The binder covers a mostly helical surface of a DUF1311 domain-containing protein from Lelliottia amnigena, where aromatic and aliphatic side chains lie among polar and charged ones. All structures and binding changes here come from a computer model, and none is measured.

Target: MCIFRGFNRQFLTVVLFWVFSYPALAENIHSGYKASILENQDVIQCSEKYVEMKSQNDYQDNDDYYHQCVKRVGEKSEKILQLEYQKKLKEITSSDNYELYDSPGAEKQSLRPRIISHFINEQKIWQAYRDSYCQNVILGAVVGDSAFVGSIACTINMNARRVEEIHLMYTPDSSWSHPE

Starting design, a helical minibinder of 76 residues: MDELLEFLRRKSPKDALAFLYNLYAERYRENGGNDIDTFAQLVLLHHLARKAERGEDPEKIMDAAIEIAREYLRRR

Substitutions are always in the binder. Each candidate is built from the incumbent, the best design so far, and compared with it.

## Candidate 1

Q: Is L44→Y a predicted upgrade or downgrade for binding?

A: A large downgrade. In helix 3, L44 rests against target S47, E48 and V51. With tyrosine, the model finds no reliable placement for the binder, perhaps because the long, rigid side chain does not fit there.

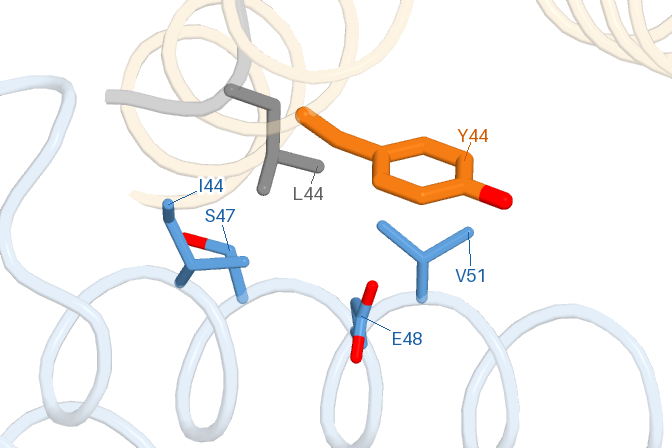
L44→Y beside target I44, S47, E48 and V51, with the old side chain gray, the new one orange and target residues blue. Dashes in these pictures mark polar contacts in a single prediction; some don't hold up in repeat predictions, and the text doesn't count them.

## Candidate 2

Q: Does E3→A + Y21→W + A25→P hold onto the target as well as before?

A: No, its predicted hold is weaker. E3 in helix 1 only grazes target F11, and alanine loses that touch. In helix 2, W21 keeps tyrosine's contact with target I29, but positions 21 and 25 both leave target Y33. The binder shifts, and new bonds from its D37 to target Y50 and K54 do not compensate. Proline may distort the helix, though its effect is not isolated.

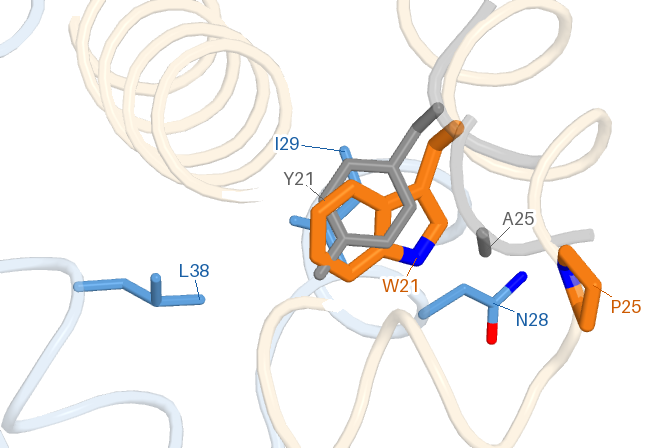
Y21→W + A25→P near target N28, I29 and L38, with the old binder overlaid on the new pose.

## Candidate 3

Q: What does Y28→F + L44→Y + R75→S do to the interaction?

A: It loosens the predicted interaction greatly, leaving the binding arrangement uncertain. The substitutions remove a hydroxyl from the ring meeting target Y33, and a helix 4 arginine that pairs with target D58 but lies near positive K54. Since L44→Y is so costly alone, little can be learned about the other two.

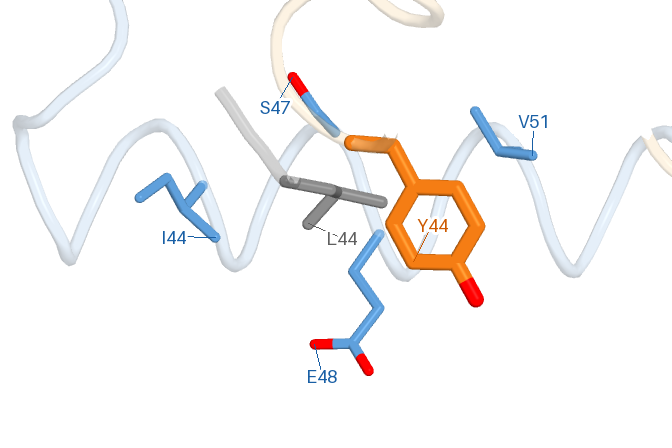
L44→Y among target I44, S47, E48 and V51.

## Candidate 4

Q: What is F19→W likely to do to binding?

A: Likely nothing, the model predicts. In helix 2, F19 touches target W18 and V19, whereas tryptophan touches V19 and Y22. Trading one aromatic neighbor for another seems an even exchange, despite added contacts with target A26 and Y50 elsewhere. The incumbent stays.

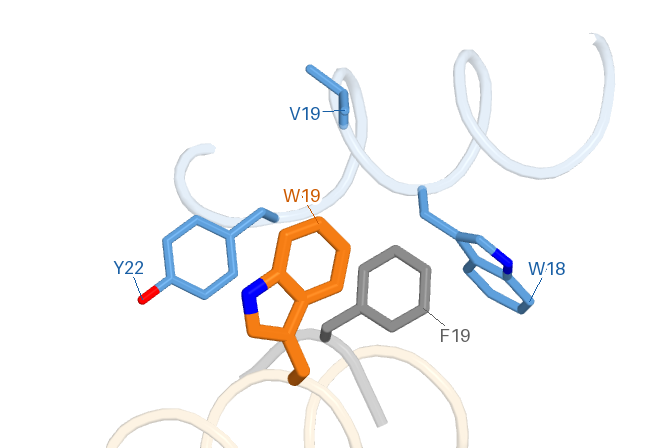
F19→W beside target W18, V19 and Y22.

## Candidate 5

Q: What is the verdict on R29→D?

A: Neutral for predicted binding, so it is not kept. R29 in helix 2 only brushes target Y33, and aspartate has no lasting contact. This position probably lies too far out for its charge to matter.

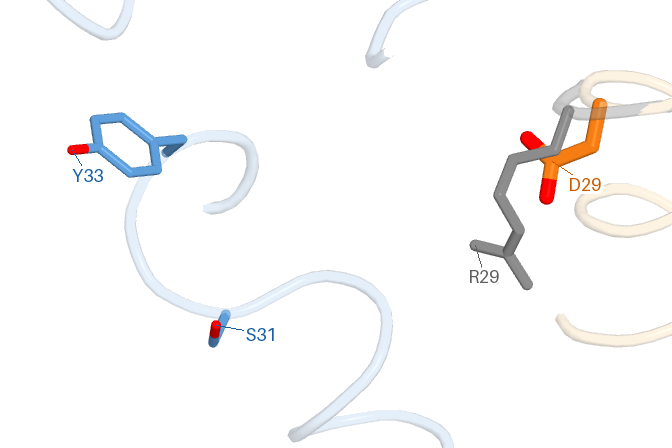
R29→D near target S31 and Y33.

## Candidate 6

Q: Does Y21→N + F39→H + R50→K retain, exceed or fall short of the incumbent's binding?

A: It is predicted to exceed it, and all three substitutions carry forward. N21 replaces tyrosine's packing against target I29 and Y33 with a hydrogen bond to Y33. In helix 3, F39 lies among target S36, Y66, V149, G150 and A153. Histidine keeps a ring against Y66 and V149, touches I37, and hydrogen-bonds to Y66 and the S36 backbone. K50 gives up arginine's salt bridge with target E39.

As the binder shifts, its G33 forms a backbone hydrogen bond with target G150, its N34 meets F148, and its D37 bonds to Y50. A polar ring plausibly suits the partly polar pocket, but no substitution can take sole credit.

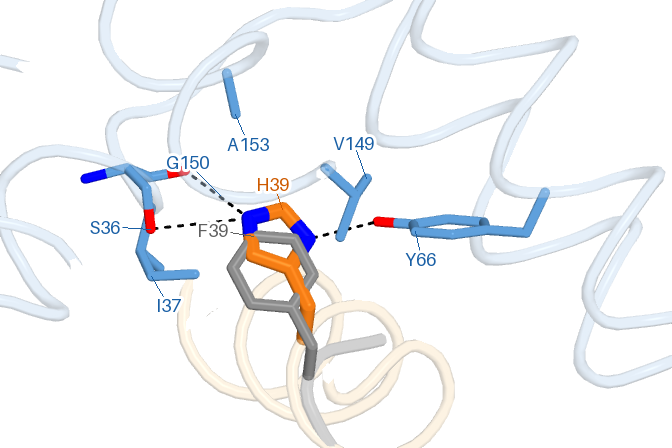
F39→H among target S36, I37, Y66, V149, G150 and A153.

## Candidate 7

Q: Is G33→V + K50→Y + E71→D a predicted upgrade or downgrade?

A: A steep downgrade, with no dependable bound structure. Valine may crowd the loop where G33 bonds to target G150. Tyrosine removes a positive charge near target E39, and aspartate shortens the helix 4 side chain paired with target K54. Any of these could contribute.

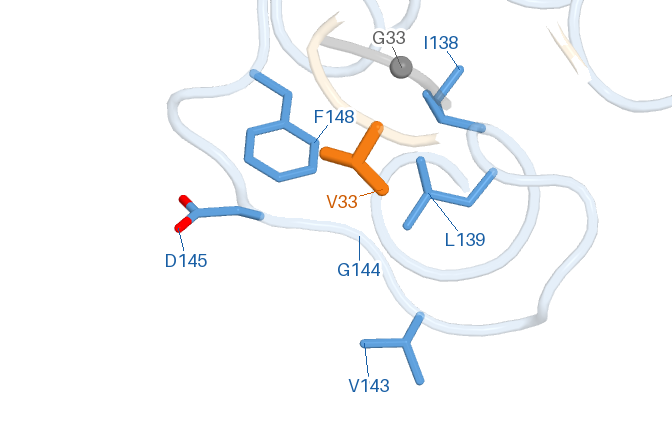
G33→V near target I138, D145 and F148, with the variant overlaid on the earlier design's pose.

## Candidate 8

Q: Does E71→I hold onto the target as well as before?

A: Yes, it is predicted to hold even better, and becomes the incumbent. E71 both touches target K54 and forms a salt bridge with it, while isoleucine keeps only the packing. The binder moves, bringing its I36 against target H67 and its E67 into a hydrogen bond with S55. Its D37 loses a salt bridge with K54, and its A40 a backbone hydrogen bond to S47. Nonpolar contact with lysine's carbon chain may be worth more here than charge pairing.

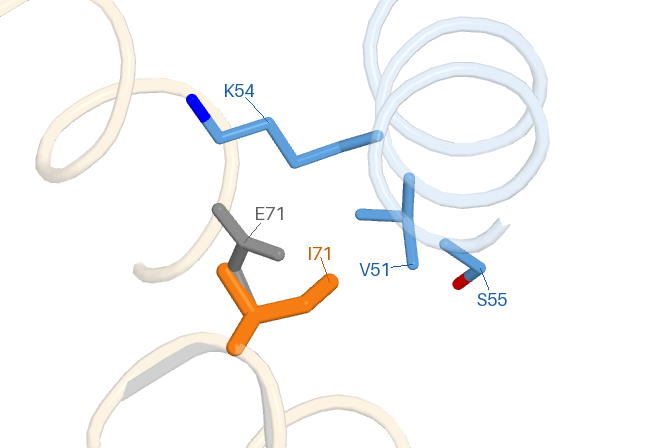
E71→I beside target V51, K54 and S55, with the old binder overlaid on the new pose.

## Candidate 9

Q: What does N34→G do to the interaction?

A: It loosens the modelled interaction. Loop residue N34 lies against target F148, which glycine hardly reaches. The binder shifts and its A40 regains the bond to target S47, but the lost packing, or a floppier loop, seems to matter more.

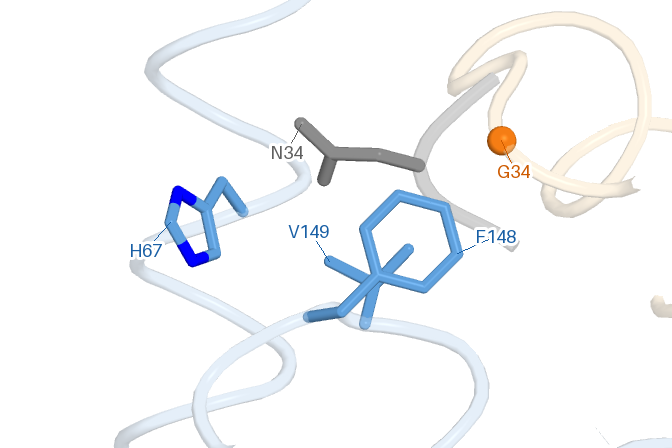
N34→G near target H67, F148 and V149.

## Candidate 10

Q: What is I71→V likely to do to binding?

A: Likely diminish it, by the model's estimate. Valine, one carbon smaller, still touches target K54. However, the binder shifts, its E67 leaves target S55, and its A40 bonds to S47 again. Isoleucine's extra reach may help seat helix 4.

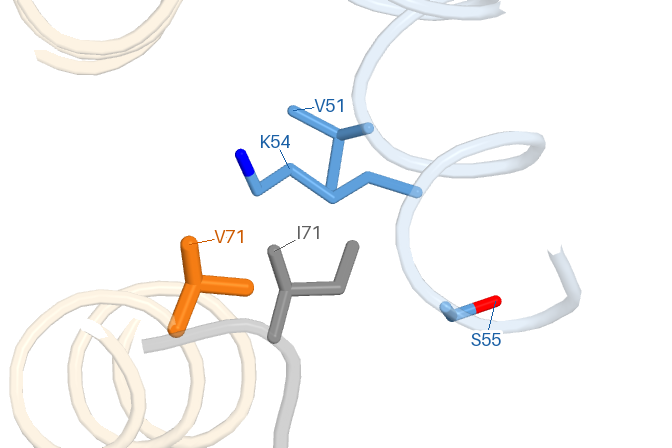
I71→V beside target V51, K54 and S55.

## Candidate 11

Q: What is the verdict on E6→D + L23→Q + A25→Q?

A: Highly detrimental to predicted binding. Position 6 has no stable target contact either way. In helix 2, the glutamines lose L23's contact with target F11 and A25's with Y33. The binder moves toward target D145 and S146, while its Y28, N34 and I36 leave Y33, F148 and H67, respectively. Polar replacements for two nonpolar residues are a plausible cause, though neither is tested alone.

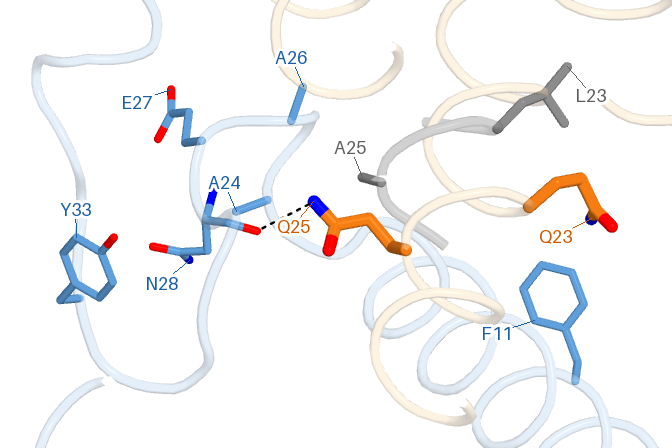
L23→Q + A25→Q near target F11, A26 and Y33.

## Candidate 12

Q: Does E67→D retain, exceed or fall short of the incumbent's binding?

A: It retains the predicted binding, and the incumbent stays. In helix 4, E67 hydrogen-bonds to target S55, which the shorter aspartate only skims. That bond appears dispensable, so its loss probably does not explain the I71→V result.

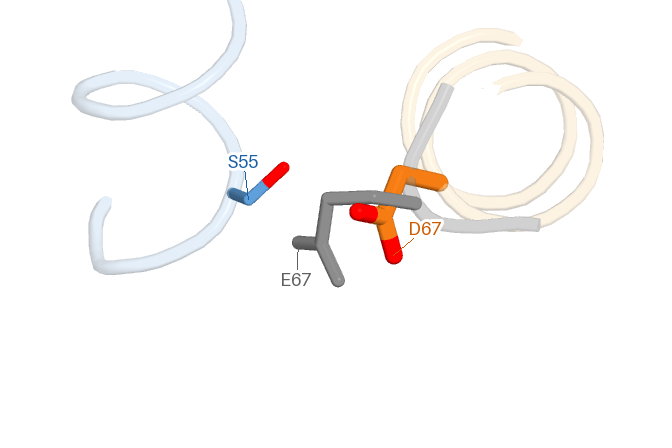
E67→D beside target S55.

## Candidate 13

Q: Is L42→M a predicted upgrade or downgrade?

A: A large downgrade. In helix 3, L42 touches target Y33 and I37. Methionine keeps only Y33, and the binder shifts. Both side chains are hydrophobic, which suggests that leucine's branched shape is what lets it meet both neighbors.

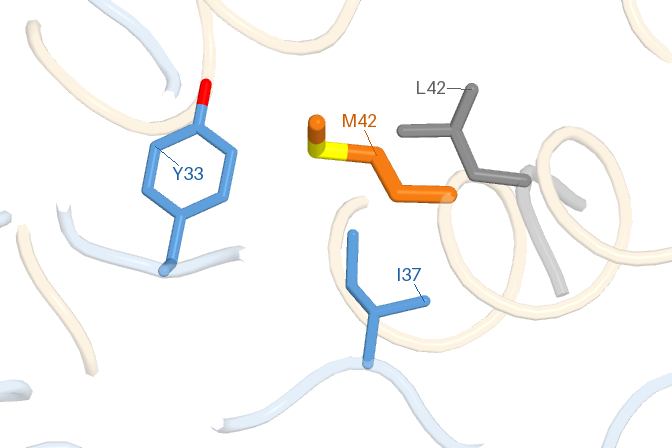
L42→M beside target Y33 and I37.

## Candidate 14

Q: Does N34→G + L44→R + L73→V hold onto the target as well as before?

A: No, its predicted hold is far weaker, and its placement is uncertain. N34→G is already costly alone, while L73 in helix 4 makes no consistent target contact. Arginine puts a long, charged side chain where L44 meets target V51 and, like tyrosine, may be too large. Its share of the loss is unknown.

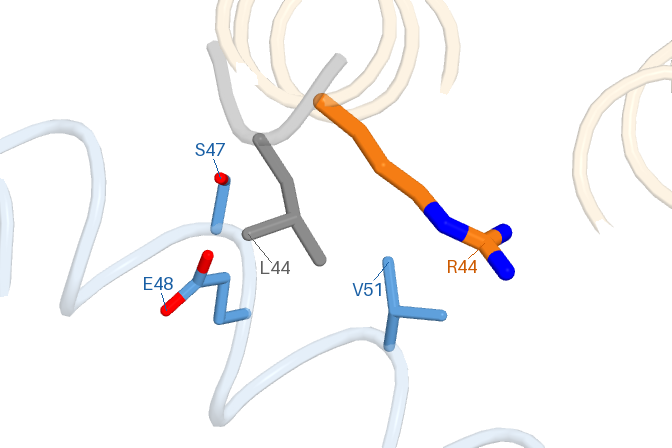
L44→R near target S47, E48 and V51.

## Candidate 15

Q: What does E6→W + A40→Y + H46→V do to the interaction?

A: It loosens the predicted interaction severely, and no convincing complex emerges. E6 lies off the interface. In helix 3, H46 touches target I37, and little A40 nestles against target Y50 and Y66. Another ring there could force the helix away, though the substitutions cannot be judged separately.

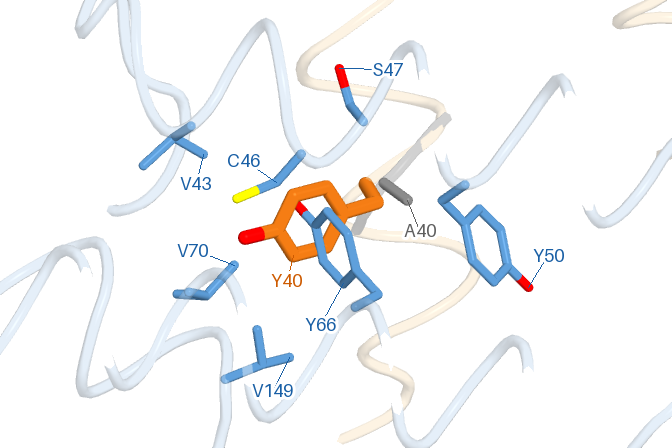
A40→Y near target S47, Y50 and Y66, with the variant overlaid on the earlier design's pose.

## Candidate 16

Q: What is A25→S + Y28→H + V43→H likely to do to binding?

A: Likely diminish it sharply, as the model cannot place the binder with confidence. A25 and Y28 both lean on target Y33, and the binder's V43 sits against the target's V43, I44 and S47. All three replacements are more polar, and histidine may also be too bulky at 43. Which matters most is unresolved.

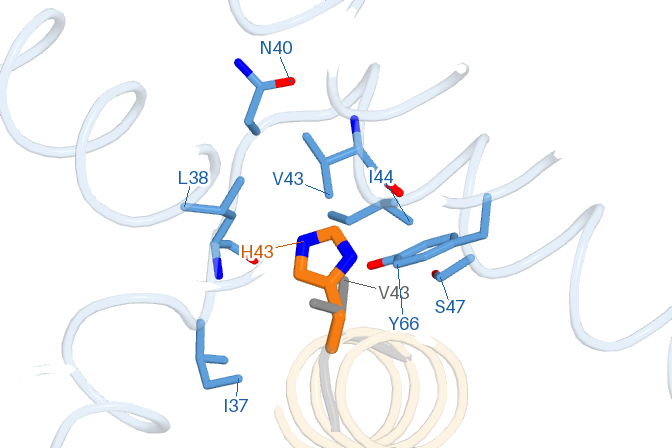
V43→H near target I37, V43, I44 and S47, with the variant overlaid on the earlier design's pose.

## What the predictions favor

The best design is candidate 8, carrying Y21→N + F39→H + R50→K + E71→I. Its interface is modelled with confidence, and its predicted binding is far better than the starting design's.

Final sequence: MDELLEFLRRKSPKDALAFLNNLYAERYRENGGNDIDTHAQLVLLHHLAKKAERGEDPEKIMDAAIEIARIYLRRR

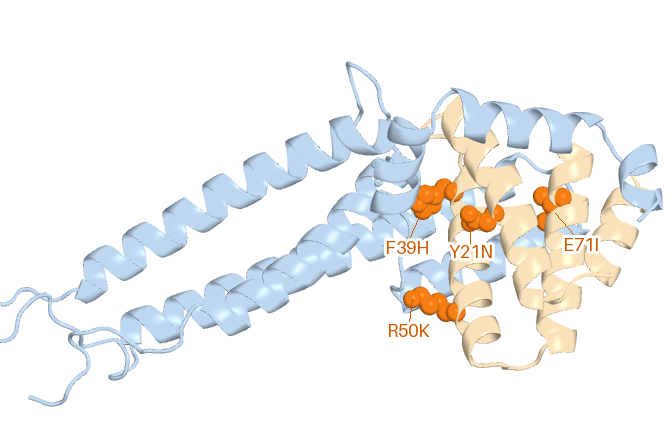
The final complex, with the target pale blue, the binder pale orange and side chains that differ from the start as orange spheres.

Helix 3 carries most of the interface. Single substitutions favor leucine at binder position 42, against target Y33 and I37, and at 44, against target V51. They also favor isoleucine at 71 beside target K54, and asparagine over glycine at 34 beside target F148.

Grouped substitutions give less certain support to a hydrogen-bonding ring at binder position 39, between target S36 and Y66, and to compact nonpolar residues at 40 and 43. They also suggest keeping the binder's G33 by target G150, its L23 against F11, and its A25 and Y28 against Y33.

Binder positions 19, 29 and 67 tolerate the changes tried. The predictions argue against adding bulk along the contact face of helix 3, trimming side chains at 34 or 71, and keeping a salt bridge at the expense of a close nonpolar fit.